# Side-chain replacements in a minibinder against the fluoride channel FluC

A membrane protein presents a binder with an awkward chemical problem: its helices are largely hydrophobic, and their scattered polar groups are costly to bury without a partner. The site on FluC, a fluoride-specific ion channel from Arsenicicoccus, was of this kind, mixing aliphatic and aromatic side chains with glycines, serines and a few charges.

Target sequence: MRLVDTLCLAVGAGLGSMVRYAVALRAPSREDLPRGAVATTAVNVTASLLIGMMLHWFVTGGLAQPLYALVGMGFAGSLGSWSPLAVGCAELVHRREWTLLATYLGGNVLGGVLAATLGWAVAGAA

Starting minibinder: HDDDDRRRRRQIEKTYEQYFKNQPFFDGTQFEINKDFEKMSIDIKDLAKKAKDNGDDDLAKEAKKKAISLLIYYHIAKLIHPLIIIKLLLKAAN

Predicted structure:
């Protein structure tokens, strides 16, 4: 990977992490769910949608590698970090809430895959 | 037993909060996963370009299949975060 692509990746990762953190600070909480679980899920699904779109545009030659690194793998990739998800999963394990754990973890995995596949399809239709 | 369980649970909670709370800004594991995803994306782009240049519909289908598979494996790779925490909590319960 060229120096320019690595720098774009790092800058995008910083921006994505900042947006993810800002969303987490403002997220509403539900008492029956881990802190910020709804916001975490929404951000992860959105990021996965973006990643699918970026992959399609990169693969088809519509997106230069530095921009793909900045917006796709840097920004969207860091926005969709599962560190907050892991925190929520650990909270549910601690509470022994196995049904909620399966729903939360499974929902984010399946939701992410579906959103990414949809993003790929949406980018193809454009 | 009850006192030991409460102390152990509090210790797990503190370790867990320290480990993941100190990463709210930057997730280095995710950054490495994203770097690997980009490298694999380049391989798929090269395959798709070859398919386009040669008019090879079968190769174009293969490139799309690899792209969708990459999106699926990306979400499997991200499981490292929750799996580590679950493993740590189960180990502490023993």

The 94-residue binder met the target with two helices. Each step introduced one or more replacements into the template, meaning the best design up to that point. All structures were predicted, and all changes in binding were estimated from them by computation rather than measured.

## 1. E38L, K45R and Y73L

With E38L, K45R and Y73L the modelled interaction got stronger, and this design became the template. On the first helix, Leu38 kept the glutamate's contacts with target Met1, Tyr68 and Ala69 and added Leu9 and Met73, a hydrophobic setting that probably suited it better than a carboxylate. Arg45 stayed against target Phe58 and Val59 and gained a hydrogen bond to Gln65. Binder position 73 had no lasting contact before or after. The individual contributions were not separated.

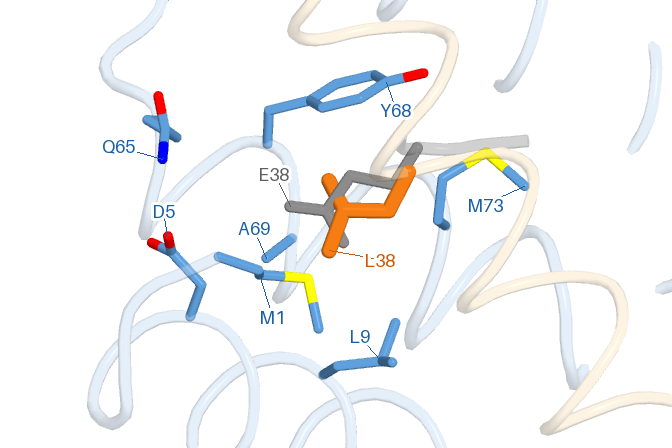
E38L, with the old side chain in gray, the new in orange and target residues, including Met1, Leu9, Tyr68 and Met73, in blue. Here and below, any dashes link polar atoms that lie close in one sampled model; the text follows the consensus of the predictions, so the two can differ.

## 2. F26Q, L71F and L89V

Together, F26Q, L71F and L89V were predicted to be deleterious. Gln26 gave up glancing contacts with target Ala13 and Ser17, and Val89 traded target Val87 and Ala90 for Val93. On the second helix, Phe71 kept the leucine's partners and also reached target Thr117 and Trp120. The losses may have outweighed that extra reach, or the ring may have fitted poorly.

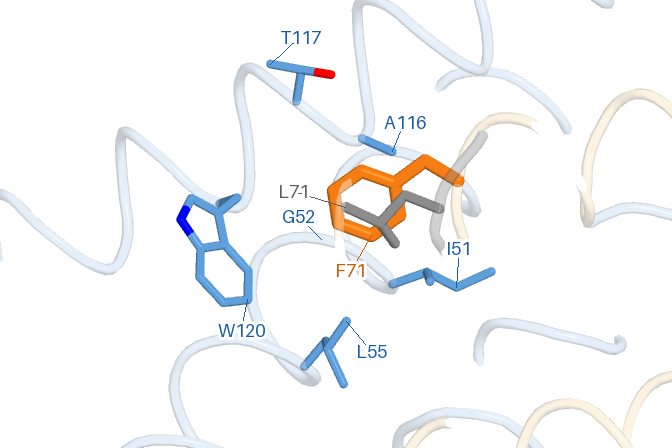
L71F among target Gly52, Leu55, Ala116, Thr117 and Trp120.

## 3. I12V

I12V was predicted to be neutral and was not kept. Valine lay against target His94 and Arg95 as isoleucine had, suggesting that the extra carbon contributed little there.

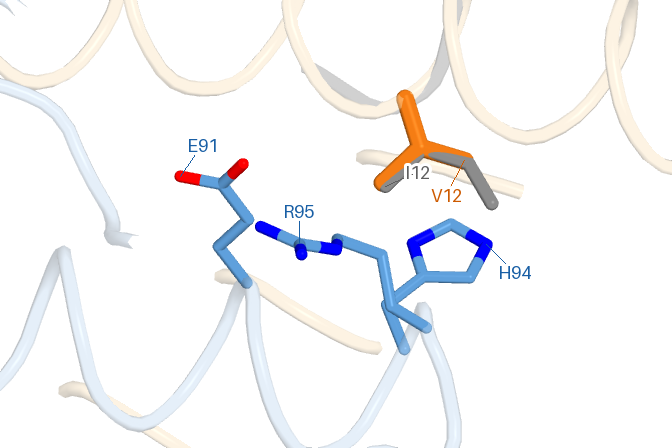
I12V beside target Glu91, His94 and Arg95.

## 4. E13R, F25L and I33M

E13R, F25L and I33M produced a predicted loss. Binder Phe25 had rested on target Ser17, Met18 and Tyr21, with a backbone hydrogen bond to Arg20, whereas neither Leu25 nor Arg13 held a steady contact. Met33 newly touched target Trp82. Because the whole binder also shifted, the loss could not be traced to one side chain.

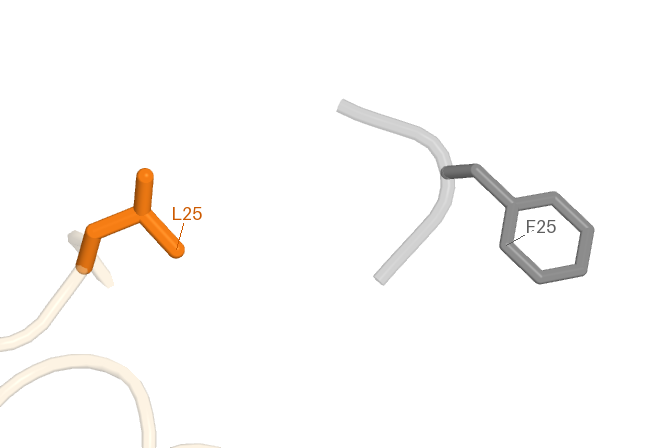
F25L, with the old binder overlaid on the new pose and no target residue near enough to draw.

## 5. A67Y

A67Y alone was predicted to destabilize the complex severely. Ala67, on the second helix, had sat against target Trp120. Tyrosine kept that partner and extended to target Leu55 and Val59, but binder Ile44 lost target Val59 and binder Ile68 lost target Trp120. The large ring probably crowded out its neighbours in a space that alanine fitted.

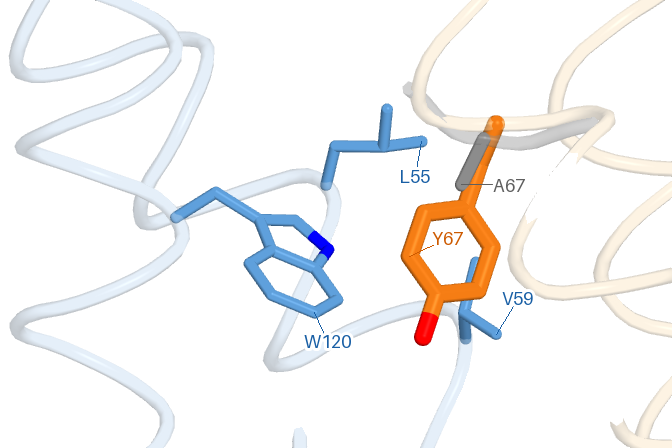
A67Y with target Leu55, Val59 and Trp120.

## 6. Y16Q, K35R and K64R

After Y16Q, K35R and K64R the modelled interaction was essentially unchanged, and the template stood. Gln16 lost the tyrosine's contacts with target Ala90 and His94 but formed hydrogen bonds to the backbone of target Glu31 and Leu33, which may have compensated. Arg35 kept target Leu9 without Met1, and Arg64 met target Trp120 as lysine had.

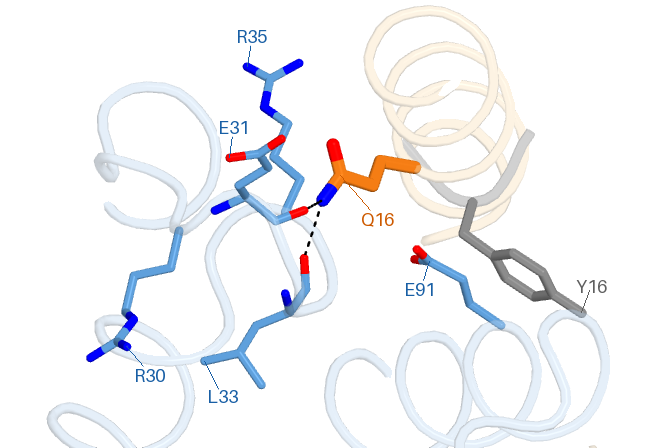
Y16Q near target Glu31, Leu33 and Glu91, with the old binder overlaid on the new pose.

## 7. R9G, N34V and R45S

R9G, N34V and R45S brought a large predicted loss. The amide of binder Asn34 had hydrogen-bonded to the backbone of target Met73 and Gly77; valine covered the same residues but could not supply those bonds. Ser45 retained target Phe58 while losing Val59 and the bond to Gln65. These losses plausibly exceeded any relief from removing binder Arg9's positive charge beside target Arg95.

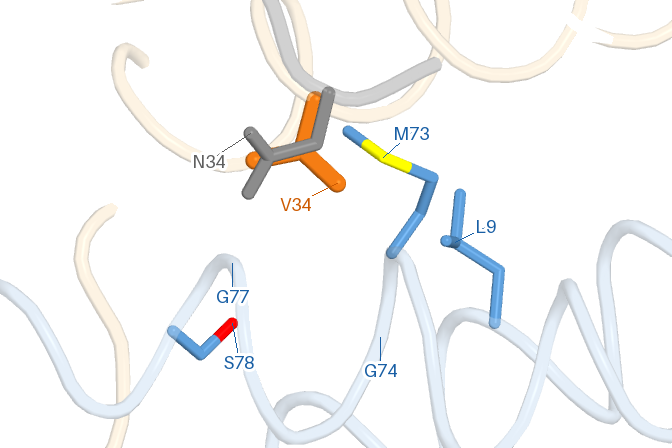
N34V beside target Met73, Gly74, Gly77 and Ser78.

## 8. R9L, N34H and L38V

The combination of R9L, N34H and L38V weakened the modelled interaction. His34, although polar, also lacked the bonds to the target backbone, hinting that asparagine's geometry mattered. The shorter Val38 kept target Met1 and Met73 but no longer reached Leu9, Tyr68 or Ala69. Binder Leu9 exchanged the arginine's like-charge approach for contact with target His94.

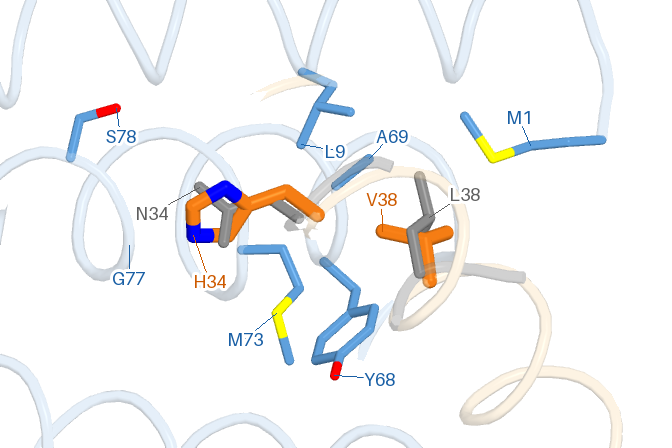
L38V and N34H with target Met1, Leu9, Tyr68, Met73 and Gly77.

## 9. L70E, L71R and L90V

L70E, L71R and L90V gave neither a predicted gain nor a loss and were set aside. Glu70 still touched target Leu55, Arg71 traded target Gly52 and Leu55 for Trp120 while keeping Ala116, and Val90 lost target His94. The hydrocarbon stems of the charged side chains may have partly substituted for leucine.

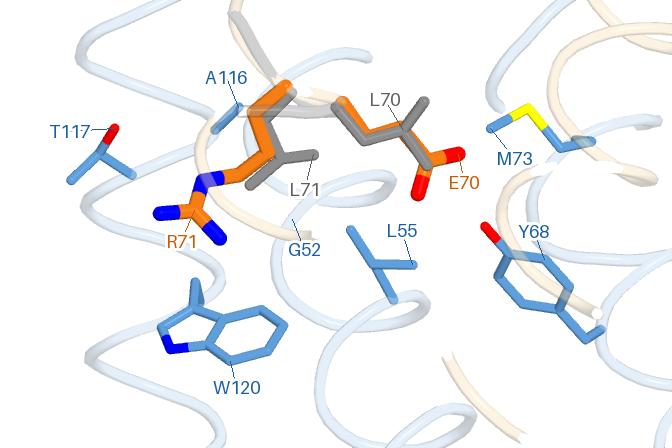
L71R and L70E near target Gly52, Leu55, Ala116 and Trp120.

## 10. P82I

The single replacement P82I was predicted to stabilize the complex and entered the template. Binder Pro82 had contacted target Trp82 and Ala86, and isoleucine added target Leu85. Fuller coverage of this hydrophobic patch was a likely cause, and restoring a backbone amide hydrogen may also have helped the second helix. Elsewhere, binder Asp27 lost its hydrogen bond to target Ser81, while binder Gln30 gained one to the backbone of target Gly77.

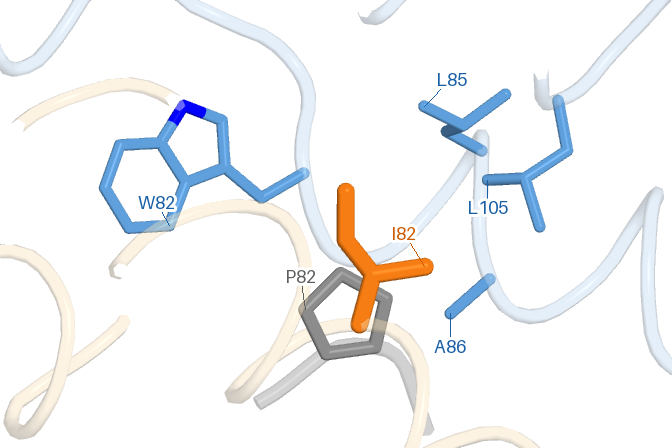
P82I among target Trp82, Leu85, Ala86 and Leu105.

## 11. I12L, I82Q and L89F

When I12L, I82Q and L89F were introduced, the modelled interaction got weaker. Gln82 touched the same target residues as isoleucine but placed a polar amide among nonpolar groups, presumably at a desolvation cost. Leu12 also lost target Arg95, and Phe89 lost target Ala90, so either could have contributed.

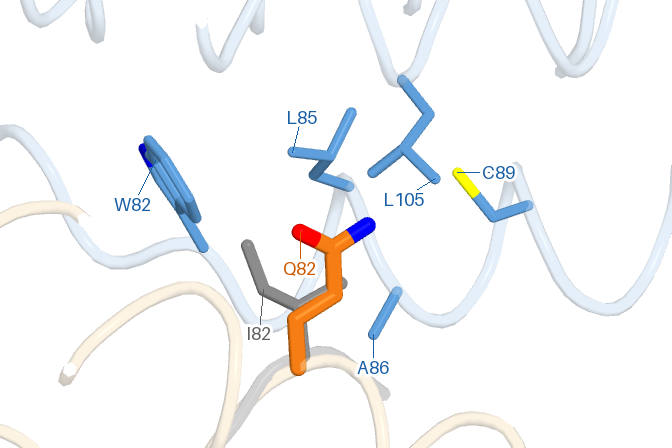
I82Q with target Trp82, Leu85, Ala86 and Cys89.

## 12. E13N, F25D and L90Y

E13N, F25D and L90Y were predicted to destabilize the complex. Asp25 held none of the phenylalanine's contacts with target Ser17, Met18, Arg20 and Tyr21, and Tyr90 kept target Val93 but lost Ala90. Asn13 removed a negative charge near target Glu91, which was apparently insufficient compensation.

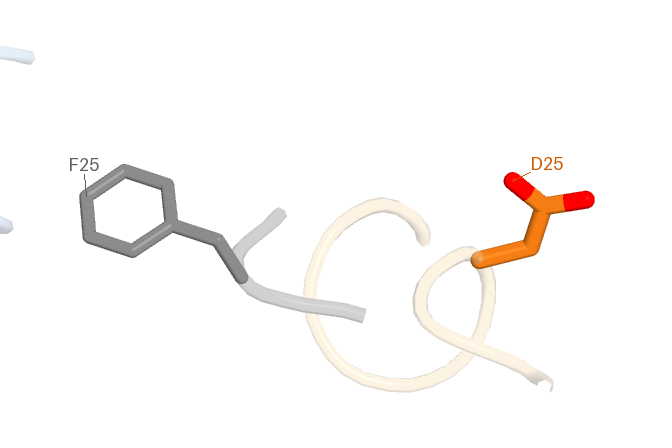
F25D, with the old binder superimposed on the new pose and no target residue within drawing range.

## 13. Y16M, L38I and L71V

As a set, Y16M, L38I and L71V were predicted to be strongly deleterious. Met16 lost target Val87 and the hydrogen bond to target His94. Binder Leu71 had nestled among target Ile51, Gly52, Leu55 and Ala116, whereas valine only grazed the last two, probably being too short. Ile38 kept all the leucine's partners, so the contacts did not reveal whether its different branching carried a cost.

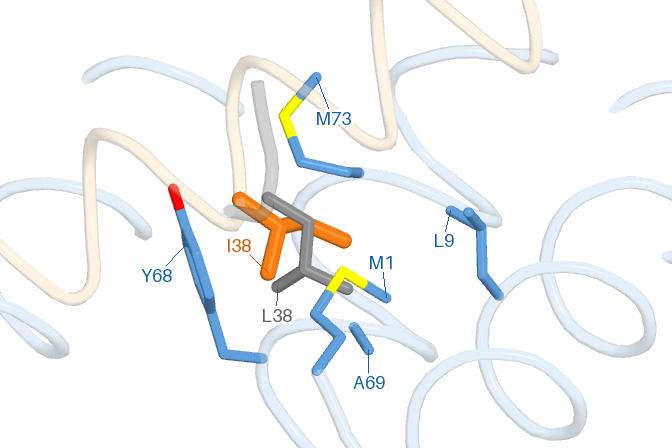
L38I among target Met1, Leu9, Tyr68, Ala69 and Met73.

## 14. S41F, R45N and L79V

The step combining S41F, R45N and L79V made the modelled interaction much weaker. The small binder Ser41 had lain against target Phe58 and hydrogen-bonded to Tyr68; phenylalanine, bulky and without a hydroxyl, met target Leu55 and Met73 instead. Asn45 lost target Val59 and Gln65, as serine had in step 7, which suggested a need for length. Val79 kept target Val109 but lost Leu105.

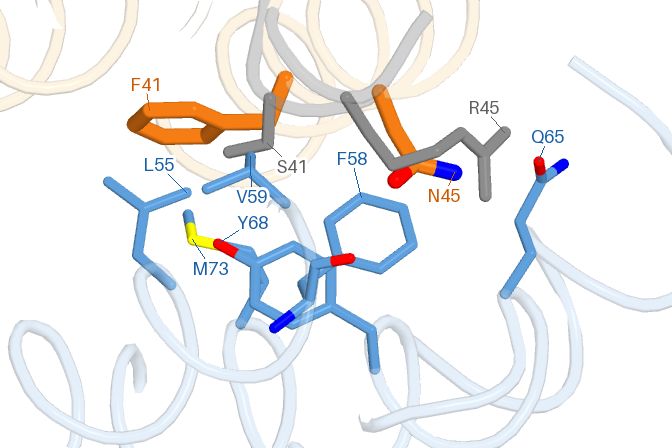
S41F and R45N near target Phe58, Val59, Gln65 and Tyr68.

## 15. E62K

E62K left predicted binding about where it was, and the template was retained. Neither side chain at this second-helix position engaged the target steadily, which probably explained the tolerance of a charge reversal.

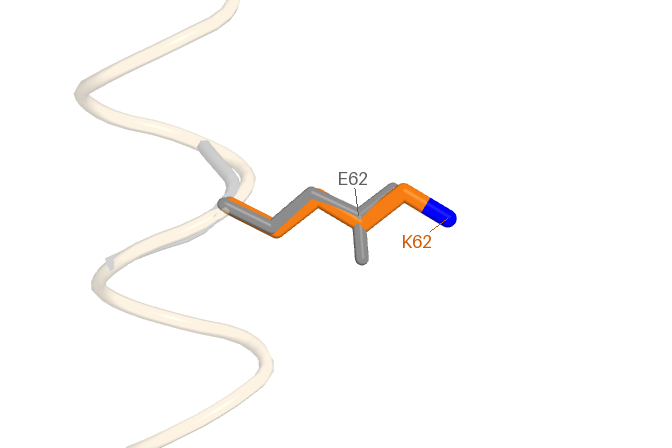
E62K, with no target residue close enough to appear.

## 16. F25K

For F25K the prediction was neutral, so phenylalanine stayed. Lys25 lost target Ser17 and Met18 but preserved contact with Tyr21 and the backbone hydrogen bond to Arg20. Binder Gln23 and Pro24 also gained bonds to that arginine. An aromatic ring thus seemed dispensable while this segment remained engaged, whereas Leu25 and Asp25 had both lost contact.

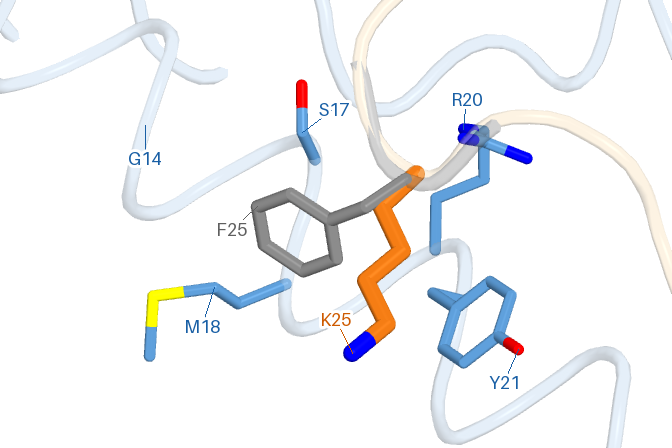
F25K beside target Ser17, Met18, Arg20 and Tyr21.

## 17. R8L, Q18F and H81V

R8L, Q18F and H81V yielded a predicted gain and were carried forward. Binder Arg8 had lain near target Arg96, whereas leucine settled against target His94 and Arg95, plausibly replacing repulsion with packing. Nearby, binder Thr15 gained a hydrogen bond to target His94, although binder Arg9 lost a salt bridge to target Glu97. Val81 touched target Trp82 as histidine had, and position 18 remained without a steady contact. No replacement was tested alone.

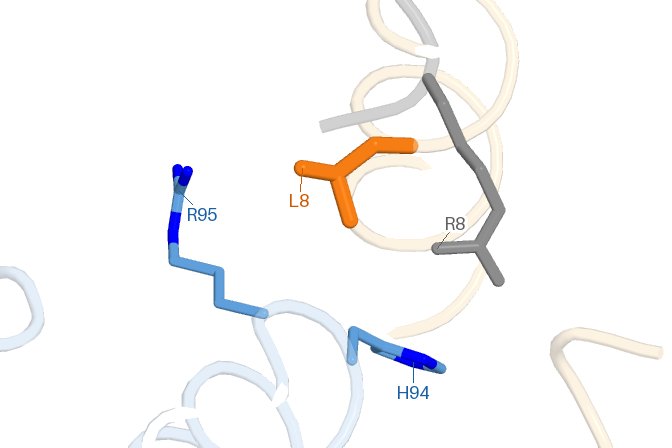
R8L beside target His94 and Arg95, with the old binder overlaid on the new pose.

## 18. I12R, K35V and I44V

I12R, K35V and I44V made no appreciable difference to the modelled interaction and were not adopted. Arg12 formed a salt bridge with target Glu91 but also approached the positive target Arg95, effects that may have cancelled. Val35 kept target Leu9 and lost Met1, while Val44 still reached target Val59.

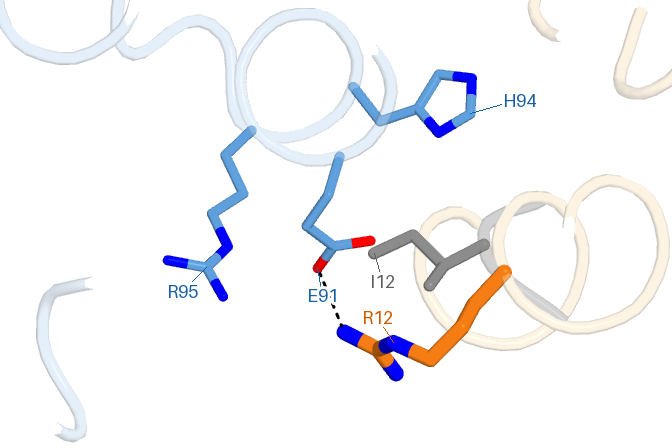
I12R with target Glu91, His94 and Arg95.

## The final design and the target's preferences

The best design was that of step 17, which carried R8L, Q18F, E38L, K45R, Y73L, H81V and P82I. Its interface was modelled with confidence, and its predicted interaction was far stronger than that of the starting binder.

Final sequence: HDDDDRRLRRQIEKTYEFYFKNQPFFDGTQFEINKDFLKMSIDIRDLAKKAKDNGDDDLAKEAKKKAISLLILYHIAKLIVILIIIKLLLKAAN

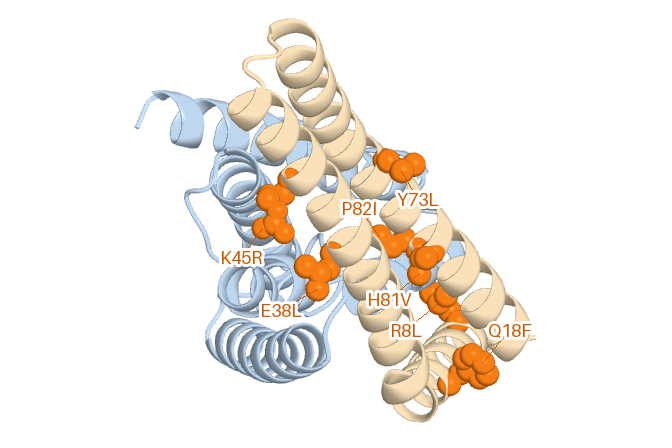
The final complex, with the target in pale blue, the binder in pale orange and side chains differing from the start as orange spheres.

The predictions favored hydrophobic side chains sized to their patches: leucine at binder position 38, facing target Met1, Leu9, Tyr68 and Met73, and isoleucine at 82, facing target Trp82, Leu85 and Ala86. Only the latter's benefit was isolated. Position 67 favored alanine over tyrosine beside target Trp120, while position 71 appeared to need leucine's reach, with arginine tolerated in one combination.

Among the binder's polar residues, the favored designs kept Asn34 bonded to the target backbone, a small Ser41 bonded to target Tyr68 and a long Arg45 reaching target Gln65. Near target Arg95 and Arg96, the best design placed an uncharged leucine at position 8. Positions 12 and 62 accepted some variation, as did 25 when its contact survived.

The predictions argued most directly against bulk at binder position 67. Less certainly, because the replacements came in groups, they disfavored bulk at 41, shorter or β-branched side chains at 38, 45 and 71, a polar amide at 82, and loss of the hydrogen bonding at 34.